# Nanobody mutations against a Bacillaceae cupin

A histidine in a loop of the target, a cupin from Bacillaceae, stood out in the binding site: both CDR1 and CDR3 of the starting nanobody rested against it. All structures were models, and each mutation's effect on binding was computed rather than measured.

Target sequence: MEKRSIKEAMEFNEDRFSKVDVFKTKNGTLFMLNFLPNQQMPAHNHPGYELYLHVTKGSGTFTIDGNDAEVEKNDVVHVAGDEQLSFRNTGENPVSIYVTMSRVKE

Starting nanobody: EVQLQASGGGLVQAGGSLRLSCAASRSLLSFVVMGWYRQAPGKQRELVASITSDGKADYPDSVKGRFAISRDNAENTVYLQMNSLKPEDTAVYYCNTMDRSFDEFWGQGTQVTVSS

Co-folded model of the target and the binder:
């Protein structure tokens, strides 16, 4: 049994959003994405995987296949591997997003 | 380890053009998105162009219509064509890639200076 705290994965970088691994395995990873104001990740997808995006700090708007989803702390969003996902922190406060990314093909 | 080498910066007059190149040490097909960022002194690094593995490009309003990102998968190289350059485009330009696991790789910066 291994235990880790996602509070310790809230690391922010002045230059770029950060990715901090929490657990990493062959079939998937659990990690934190941390965004200071104006930081973003551009649109992309993840063929062969699915993602659950849990907002643990702050609020914002995901764009998924061109559709906006407004989210706040404790919201969880599912993203299929063929959906285009992007995020930008347009607010004045930090945002942290806990991600479960899992392989979905046999 | 991924290595990215950016080049093509320099000094140019306002209204001029430059083309930046970013050579990758690995196939561009291993990345989900590639992009160019810039950072002026005392400012945050900002995205100026991105291109997905299937060729979709995106730009912020500040450069849309003036900058064009492209790639050459055979040469493992990403390009940024910058036209109608303005003094406010002066910055260090960095190329960046991200793989399926959200791991990012950065090139060394190349200075672009636009004189009026």
């Amino acid at each position: 049994m291994e235990k880790r705290s996602i509070k310790e994965a809230m690391e922010f970088n002045e230059d770029r959003f950060s990715k901090v691994d929490v657990f990493k395995t062959k079939n998937g990873t659990l990690f934190m994405l941390n965004f200071l104001p104006n930081q973003q990740m551009p649109a992309h997808n993840h063929p062969g995987y699915e993602l659950y995006l849990h907002v643990t700090k702050g609020s914002g708007t995901f764009t998924i296949d061109g559709n906006d989803a407004e989210v706040e702390k404790n919201d969880v969003v599912h993203v299929a591997g063929d959906e285009q996902l992007s995020f930008r922190n347009t607010g004045e406060n930090p945002v942290s997003i806990y991600v479960t990314m899992s392989r979905v093909k046999e | 380890e991924v290595q990215l080498q950016a080049s093509g910066g320099g000094l140019v007059q306002a209204g001029g053009s430059l083309r930046l190149s970013c050579a990758a040490s690995r196939s561009l097909l291993s990345f989900v998105v590639m992009g160019w960022y810039r950072q002026a002194p005392g400012k945050q690094r900002e995205l100026v162009a991105s291109i997905t593995s299937d060729g979709k490009a995106d730009y912020p309003d500040s450069v849309k219509g003036r900058f064009a990102i492209s790639r050459d998968n055979a040469e493992n190289t990403v390009y940024l064509q910058m036209n109608s350059l303005k003094p406010e485009d002066t910055a260090v330009y960095y190329c960046n890639t991200m793989d399926r696991s959200f791991d990012e790789f950065w090139g060394q910066g190349t200075q672009v200076t636009v004189s009026s």

Numbering runs sequentially along each chain, without an antibody scheme. The histidine, target His44, met binder Val32, Val33, Met98 and Phe102. Each mutant was built on the incumbent, the best design up to that point, and compared with it.

## 1. Phe102→Leu

Phe102→Leu was predicted to be highly unfavorable for binding. In CDR3, the phenylalanine had filled a pocket lined by target Lys19, Phe31, Leu33, Met41, His44, His46, Leu51 and Met101. The mutant could not be placed reliably, perhaps because the shorter, branched leucine fitted this pocket poorly.

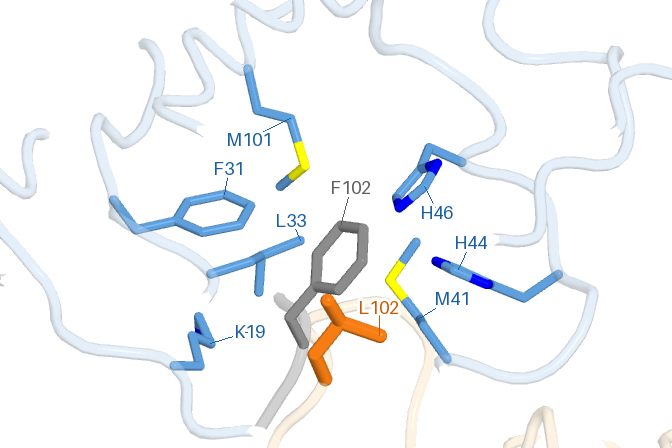
Phe102→Leu near target Phe31, Leu33, His44 and His46, with the old side chain gray, the new one orange and target residues blue. Throughout, dashed lines are the polar contacts of just the one model drawn; a bond that most other predictions lack is treated as absent in the text.

## 2. Ser50→Leu

In the models, Ser50→Leu appeared to compromise binding. The CDR2 serine had only grazed target Pro42, and the leucine mutant had no dependable pose. There may have been too little room for a larger side chain.

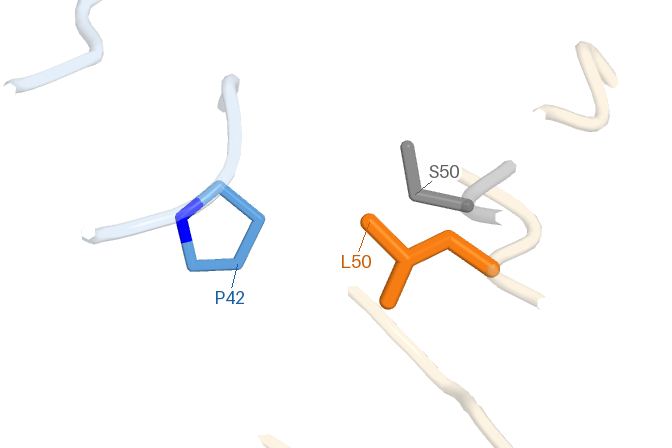
Ser50→Leu beside target Pro42.

## 3. Ser53→Arg

The Ser53→Arg mutant, modelled with the target, was seemingly a stronger binder. The CDR2 serine had made no lasting contact, and arginine merely brushed target Pro47, which hardly explained the gain. This mutant became the incumbent.

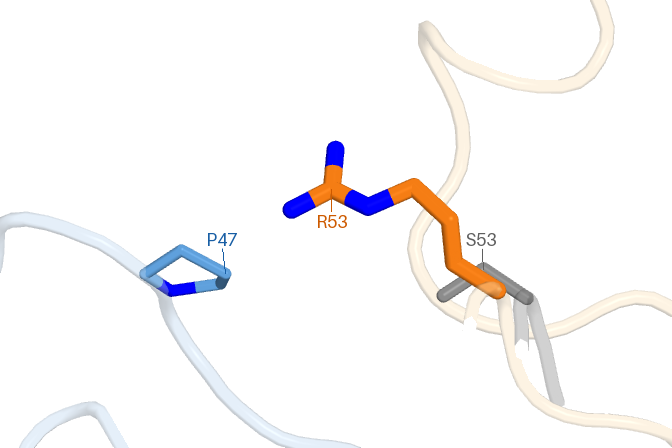
Ser53→Arg beside target Pro47.

## 4. Phe102→Met

Against the incumbent, Phe102→Met conferred much better predicted binding and was carried forward. Methionine kept the ring's contacts with target Lys19, Phe31, Leu33, His44 and His46 and touched Met101, but gave up Met41 and Leu51. Elsewhere, binder Val32 moved from target His44 to Pro47, and framework Gln44 and Arg45 engaged target Asp15. A long, flexible, unbranched chain plausibly followed the pocket's shape better than either a rigid ring or leucine.

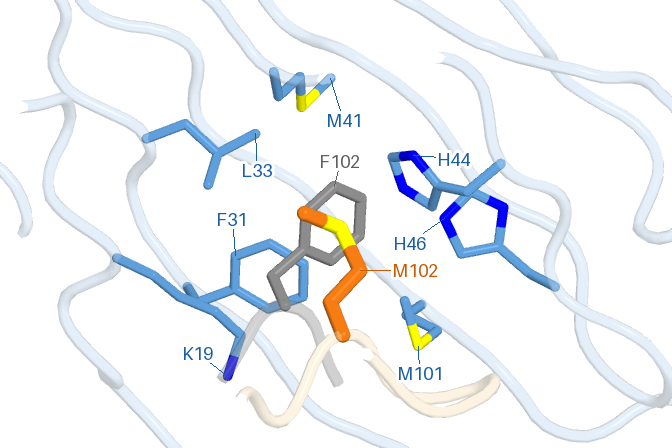
Phe102→Met among target Lys19, Phe31, Leu33, His44, His46 and Met101.

## 5. Arg100→Lys

When introduced into this binder, Arg100→Lys impaired predicted binding. Both side chains at this CDR3 position lay against target His46, Pro47 and Tyr49, close to the similarly charged target Arg103. Lysine lacked arginine's hydrogen bond to the Pro47 backbone, a possible cost in this design.

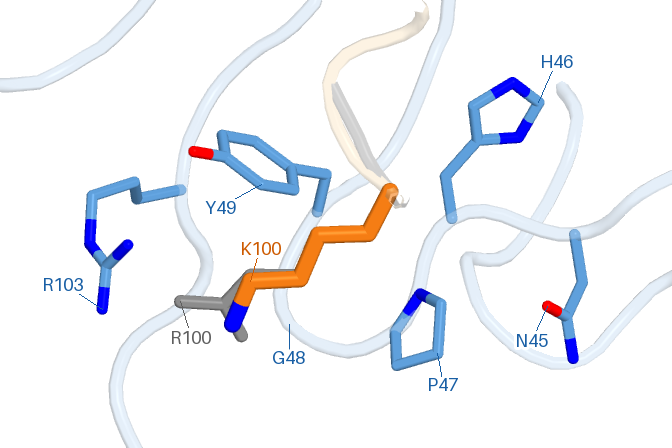
Arg100→Lys near target His46, Pro47, Tyr49 and Arg103.

## 6. Asp103→Gly

The affinity of the Asp103→Gly mutant was estimated to be far below the incumbent's. The CDR3 aspartate had formed salt bridges with target Lys19 and Lys24, whereas glycine held no stable contact. Losing the charge pairing probably mattered, and glycine may also have loosened the loop.

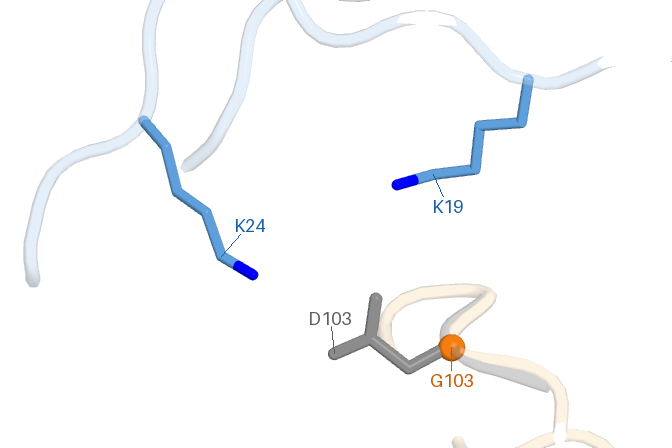
Asp103→Gly near target Lys19 and Lys24.

## 7. Ser50→Asp

Ser50→Asp was computed to be strongly unfavorable. Like serine, aspartate only skimmed target Pro42, but binder Val33 lost its contact with that proline, and binder Gln39 and Gln44 let go of target Asp15. A bulkier, charged group beside the nonpolar ring may have unsettled the interface.

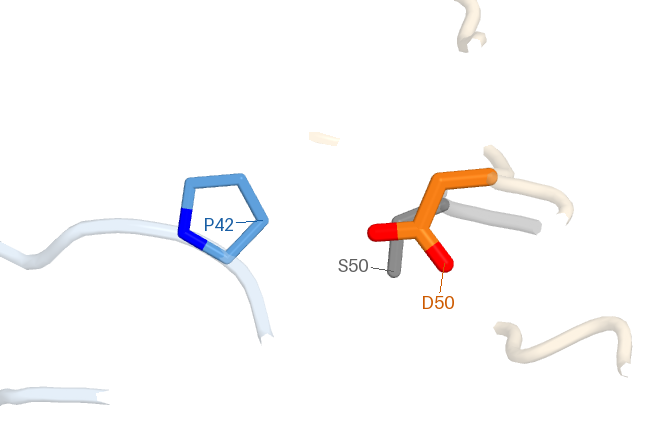
Ser50→Asp beside target Pro42.

## 8. Glu104→Trp

Modelling suggested that Glu104→Trp severely weakened binding. This CDR3 mutation traded a salt bridge with target Arg16 for packing against Phe17, Met41 and Pro42. Binder Tyr37 also lost its hold on Arg16, while binder Arg45 came near that like charge. Despite its new contacts, the indole may have been too bulky here.

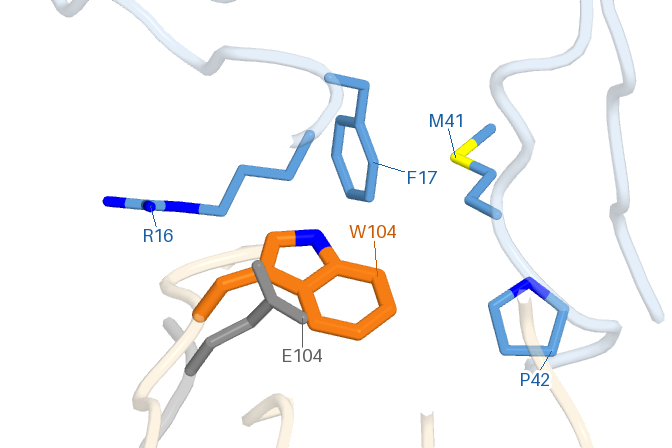
Glu104→Trp among target Arg16, Phe17, Met41 and Pro42.

## 9. Val32→Tyr

In its modelled complex, the Val32→Tyr mutant seemed a much weaker binder. The CDR1 valine had rested on target Pro47, and no convincing pose emerged with tyrosine. A large ring may not have fitted against this target loop.

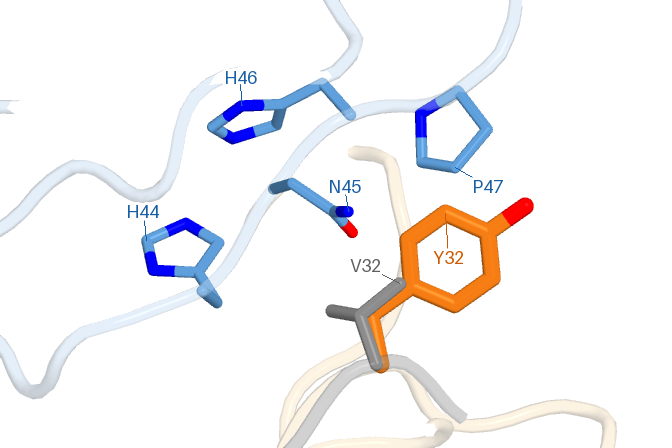
Val32→Tyr beside the target loop from His44 to Pro47.

## 10. Glu104→Gln

Compared with the incumbent, Glu104→Gln improved predicted binding and was retained. Glutamine gave up the salt bridge with target Arg16, instead lying against Phe17 and hydrogen bonding to its backbone. Binder Gln44 gained a hydrogen bond to target Asn38. As with tryptophan, binder Tyr37 parted from Arg16, so those Arg16 contacts seemed dispensable. The difference plausibly lay in the amide's modest size and its ability to donate a hydrogen bond.

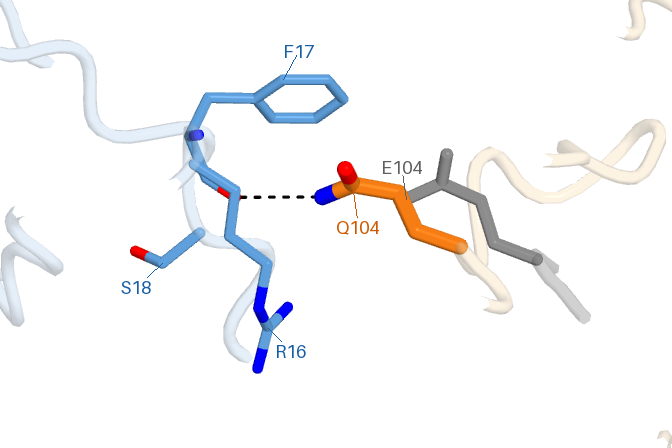
Glu104→Gln near target Arg16, Phe17 and Ser18.

## 11. Arg100→Lys

Introduced into the updated incumbent, Arg100→Lys had little effect on predicted binding. Lysine stayed against target Tyr49 but lost His46 and Pro47, including the backbone hydrogen bond. The contacts did not explain why a previously costly mutation was now tolerated. Arginine stayed.

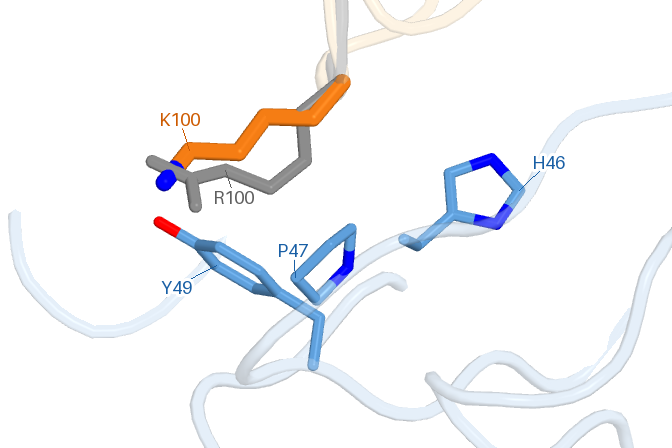
Arg100→Lys near target His46, Pro47 and Tyr49.

## 12. Ser101→Val

The Ser101→Val mutant had a higher estimated affinity than the incumbent and replaced it. Valine preserved this CDR3 position's backbone hydrogen bond to target Lys19 and added packing against target Thr29, Tyr49 and Met101. Its methyl groups probably covered a nonpolar patch that serine had left unused.

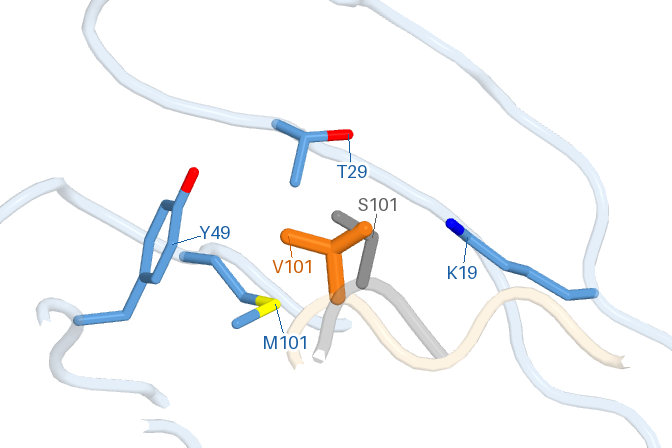
Ser101→Val among target Lys19, Thr29, Tyr49 and Met101.

## 13. Asp103→Pro

Asp103→Pro was highly unfavorable for predicted binding. Aspartate had lain against target Lys19 and formed a salt bridge with it, despite the nearby negative charge of target Asp21. The proline mutant's pose was uncertain. Like glycine, proline removed the charge, and it may also have distorted CDR3.

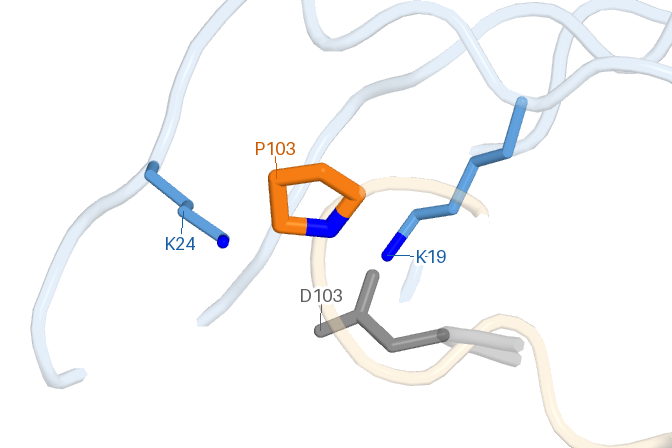
Asp103→Pro near target Lys19 and Lys24, with the mutant laid onto the incumbent's pose.

## 14. Met98→Ser

According to the calculations, Met98→Ser appeared to reduce binding. The CDR3 methionine had leaned on target His44, while serine made no persistent contact. Binder Gln104 also lost its hydrogen bond to target Phe17, suggesting that methionine helped support the loop as well.

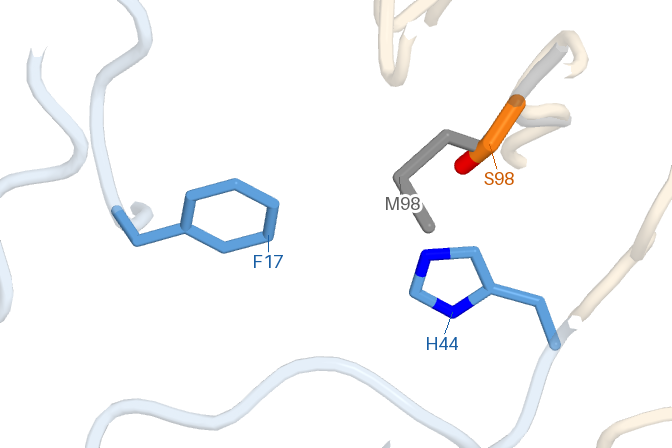
Met98→Ser near target Phe17 and His44.

## 15. Ser50→Asn

Modelled on the target, the Ser50→Asn mutant looked like a weaker binder. Serine by now sat against target Pro42, which asparagine only brushed. Nonpolar, charged and neutral polar replacements had all fared worse, pointing to their greater size as a likely shared problem.

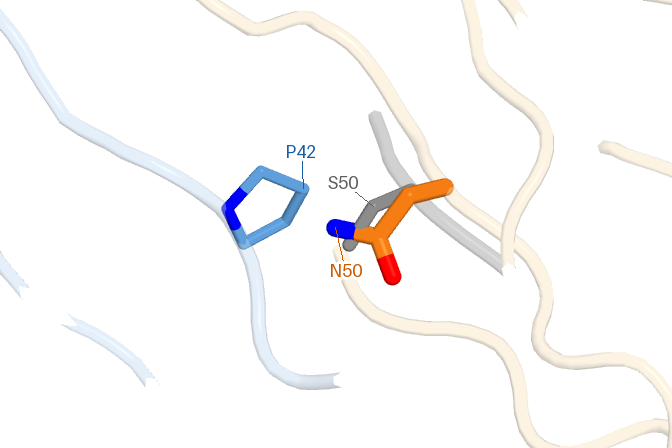
Ser50→Asn beside target Pro42.

## 16. Arg100→Glu

Judged against the incumbent, Arg100→Glu left predicted binding about the same and was not adopted. Glutamate kept contact with target His46 and Tyr49, but lost the packing and hydrogen bond at Pro47. It also removed the positive charge near target Arg103, so these effects may have cancelled, or neither mattered much.

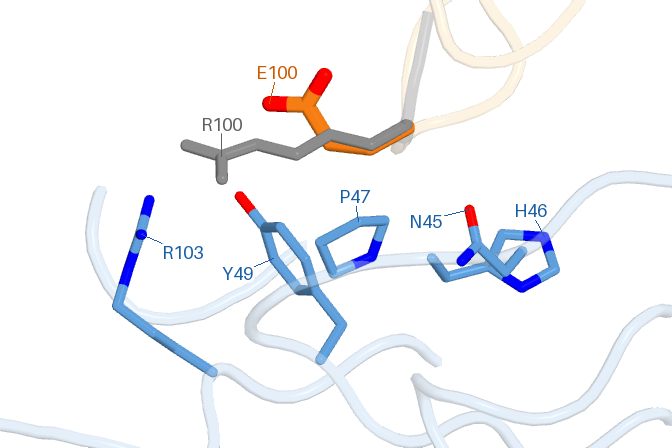
Arg100→Glu near target His46, Pro47, Tyr49 and Arg103.

## 17. Arg53→Gly

The estimated affinity of the Arg53→Gly mutant was close to the incumbent's, and arginine was kept. Glycine lost only a glancing contact with target Pro47. Arginine's earlier advantage over serine therefore remained unexplained, and its side chain seemed unnecessary in this design.

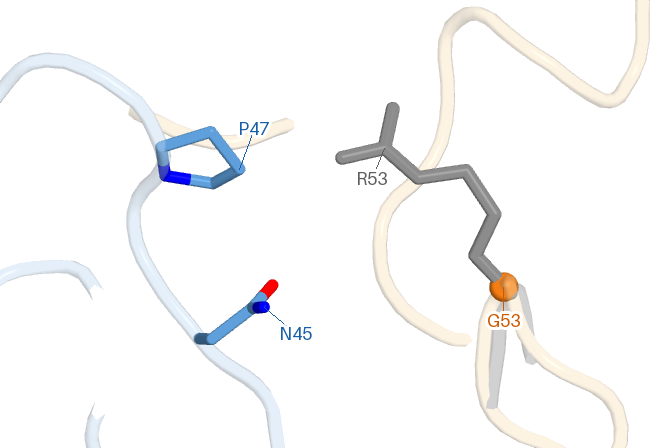
Arg53→Gly near target Asn45 and Pro47.

## The best design

The best design carried Ser53→Arg + Ser101→Val + Phe102→Met + Glu104→Gln. It was predicted to bind far better than the starting nanobody, with a confidently modelled interface.

Final nanobody: EVQLQASGGGLVQAGGSLRLSCAASRSLLSFVVMGWYRQAPGKQRELVASITRDGKADYPDSVKGRFAISRDNAENTVYLQMNSLKPEDTAVYYCNTMDRVMDQFWGQGTQVTVSS

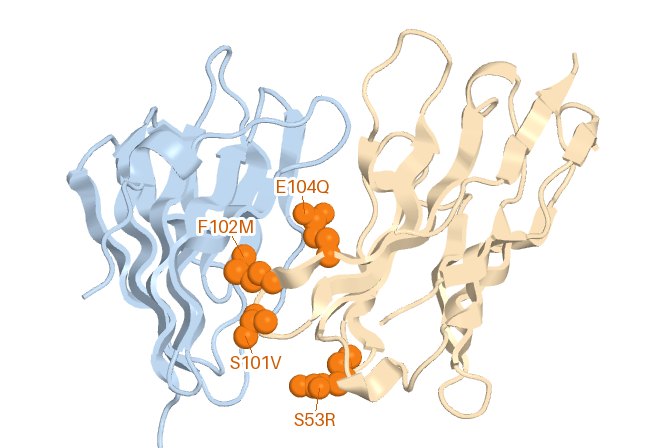
The final complex, with the target pale blue, the binder pale orange and the side chains that differ from the start shown as orange spheres.

## What the target wants from a binder

The predictions favored an interface carried by CDR3. At binder position 102, flexible methionine best suited the pocket formed by target Phe31, Leu33, Met41, His44 and His46. Position 101 benefited from a small hydrophobic side chain against target Thr29, Tyr49 and Met101. Position 103 favored aspartate paired with target Lys19, and position 104 a neutral amide bonded to the target Phe17 backbone.

Around that core, the models preferred methionine at binder position 98 against target His44, compact valine at 32 against His44 and Pro47, and small serine at 50 beside Pro42. Positions 53 and 100 were more tolerant in the later designs, although lysine at 100 had been unfavorable earlier.

The predictions argued against leucine at 102, glycine or proline at 103, large aromatics at 32 or 104, shortening Met98 to serine, and enlarging Ser50.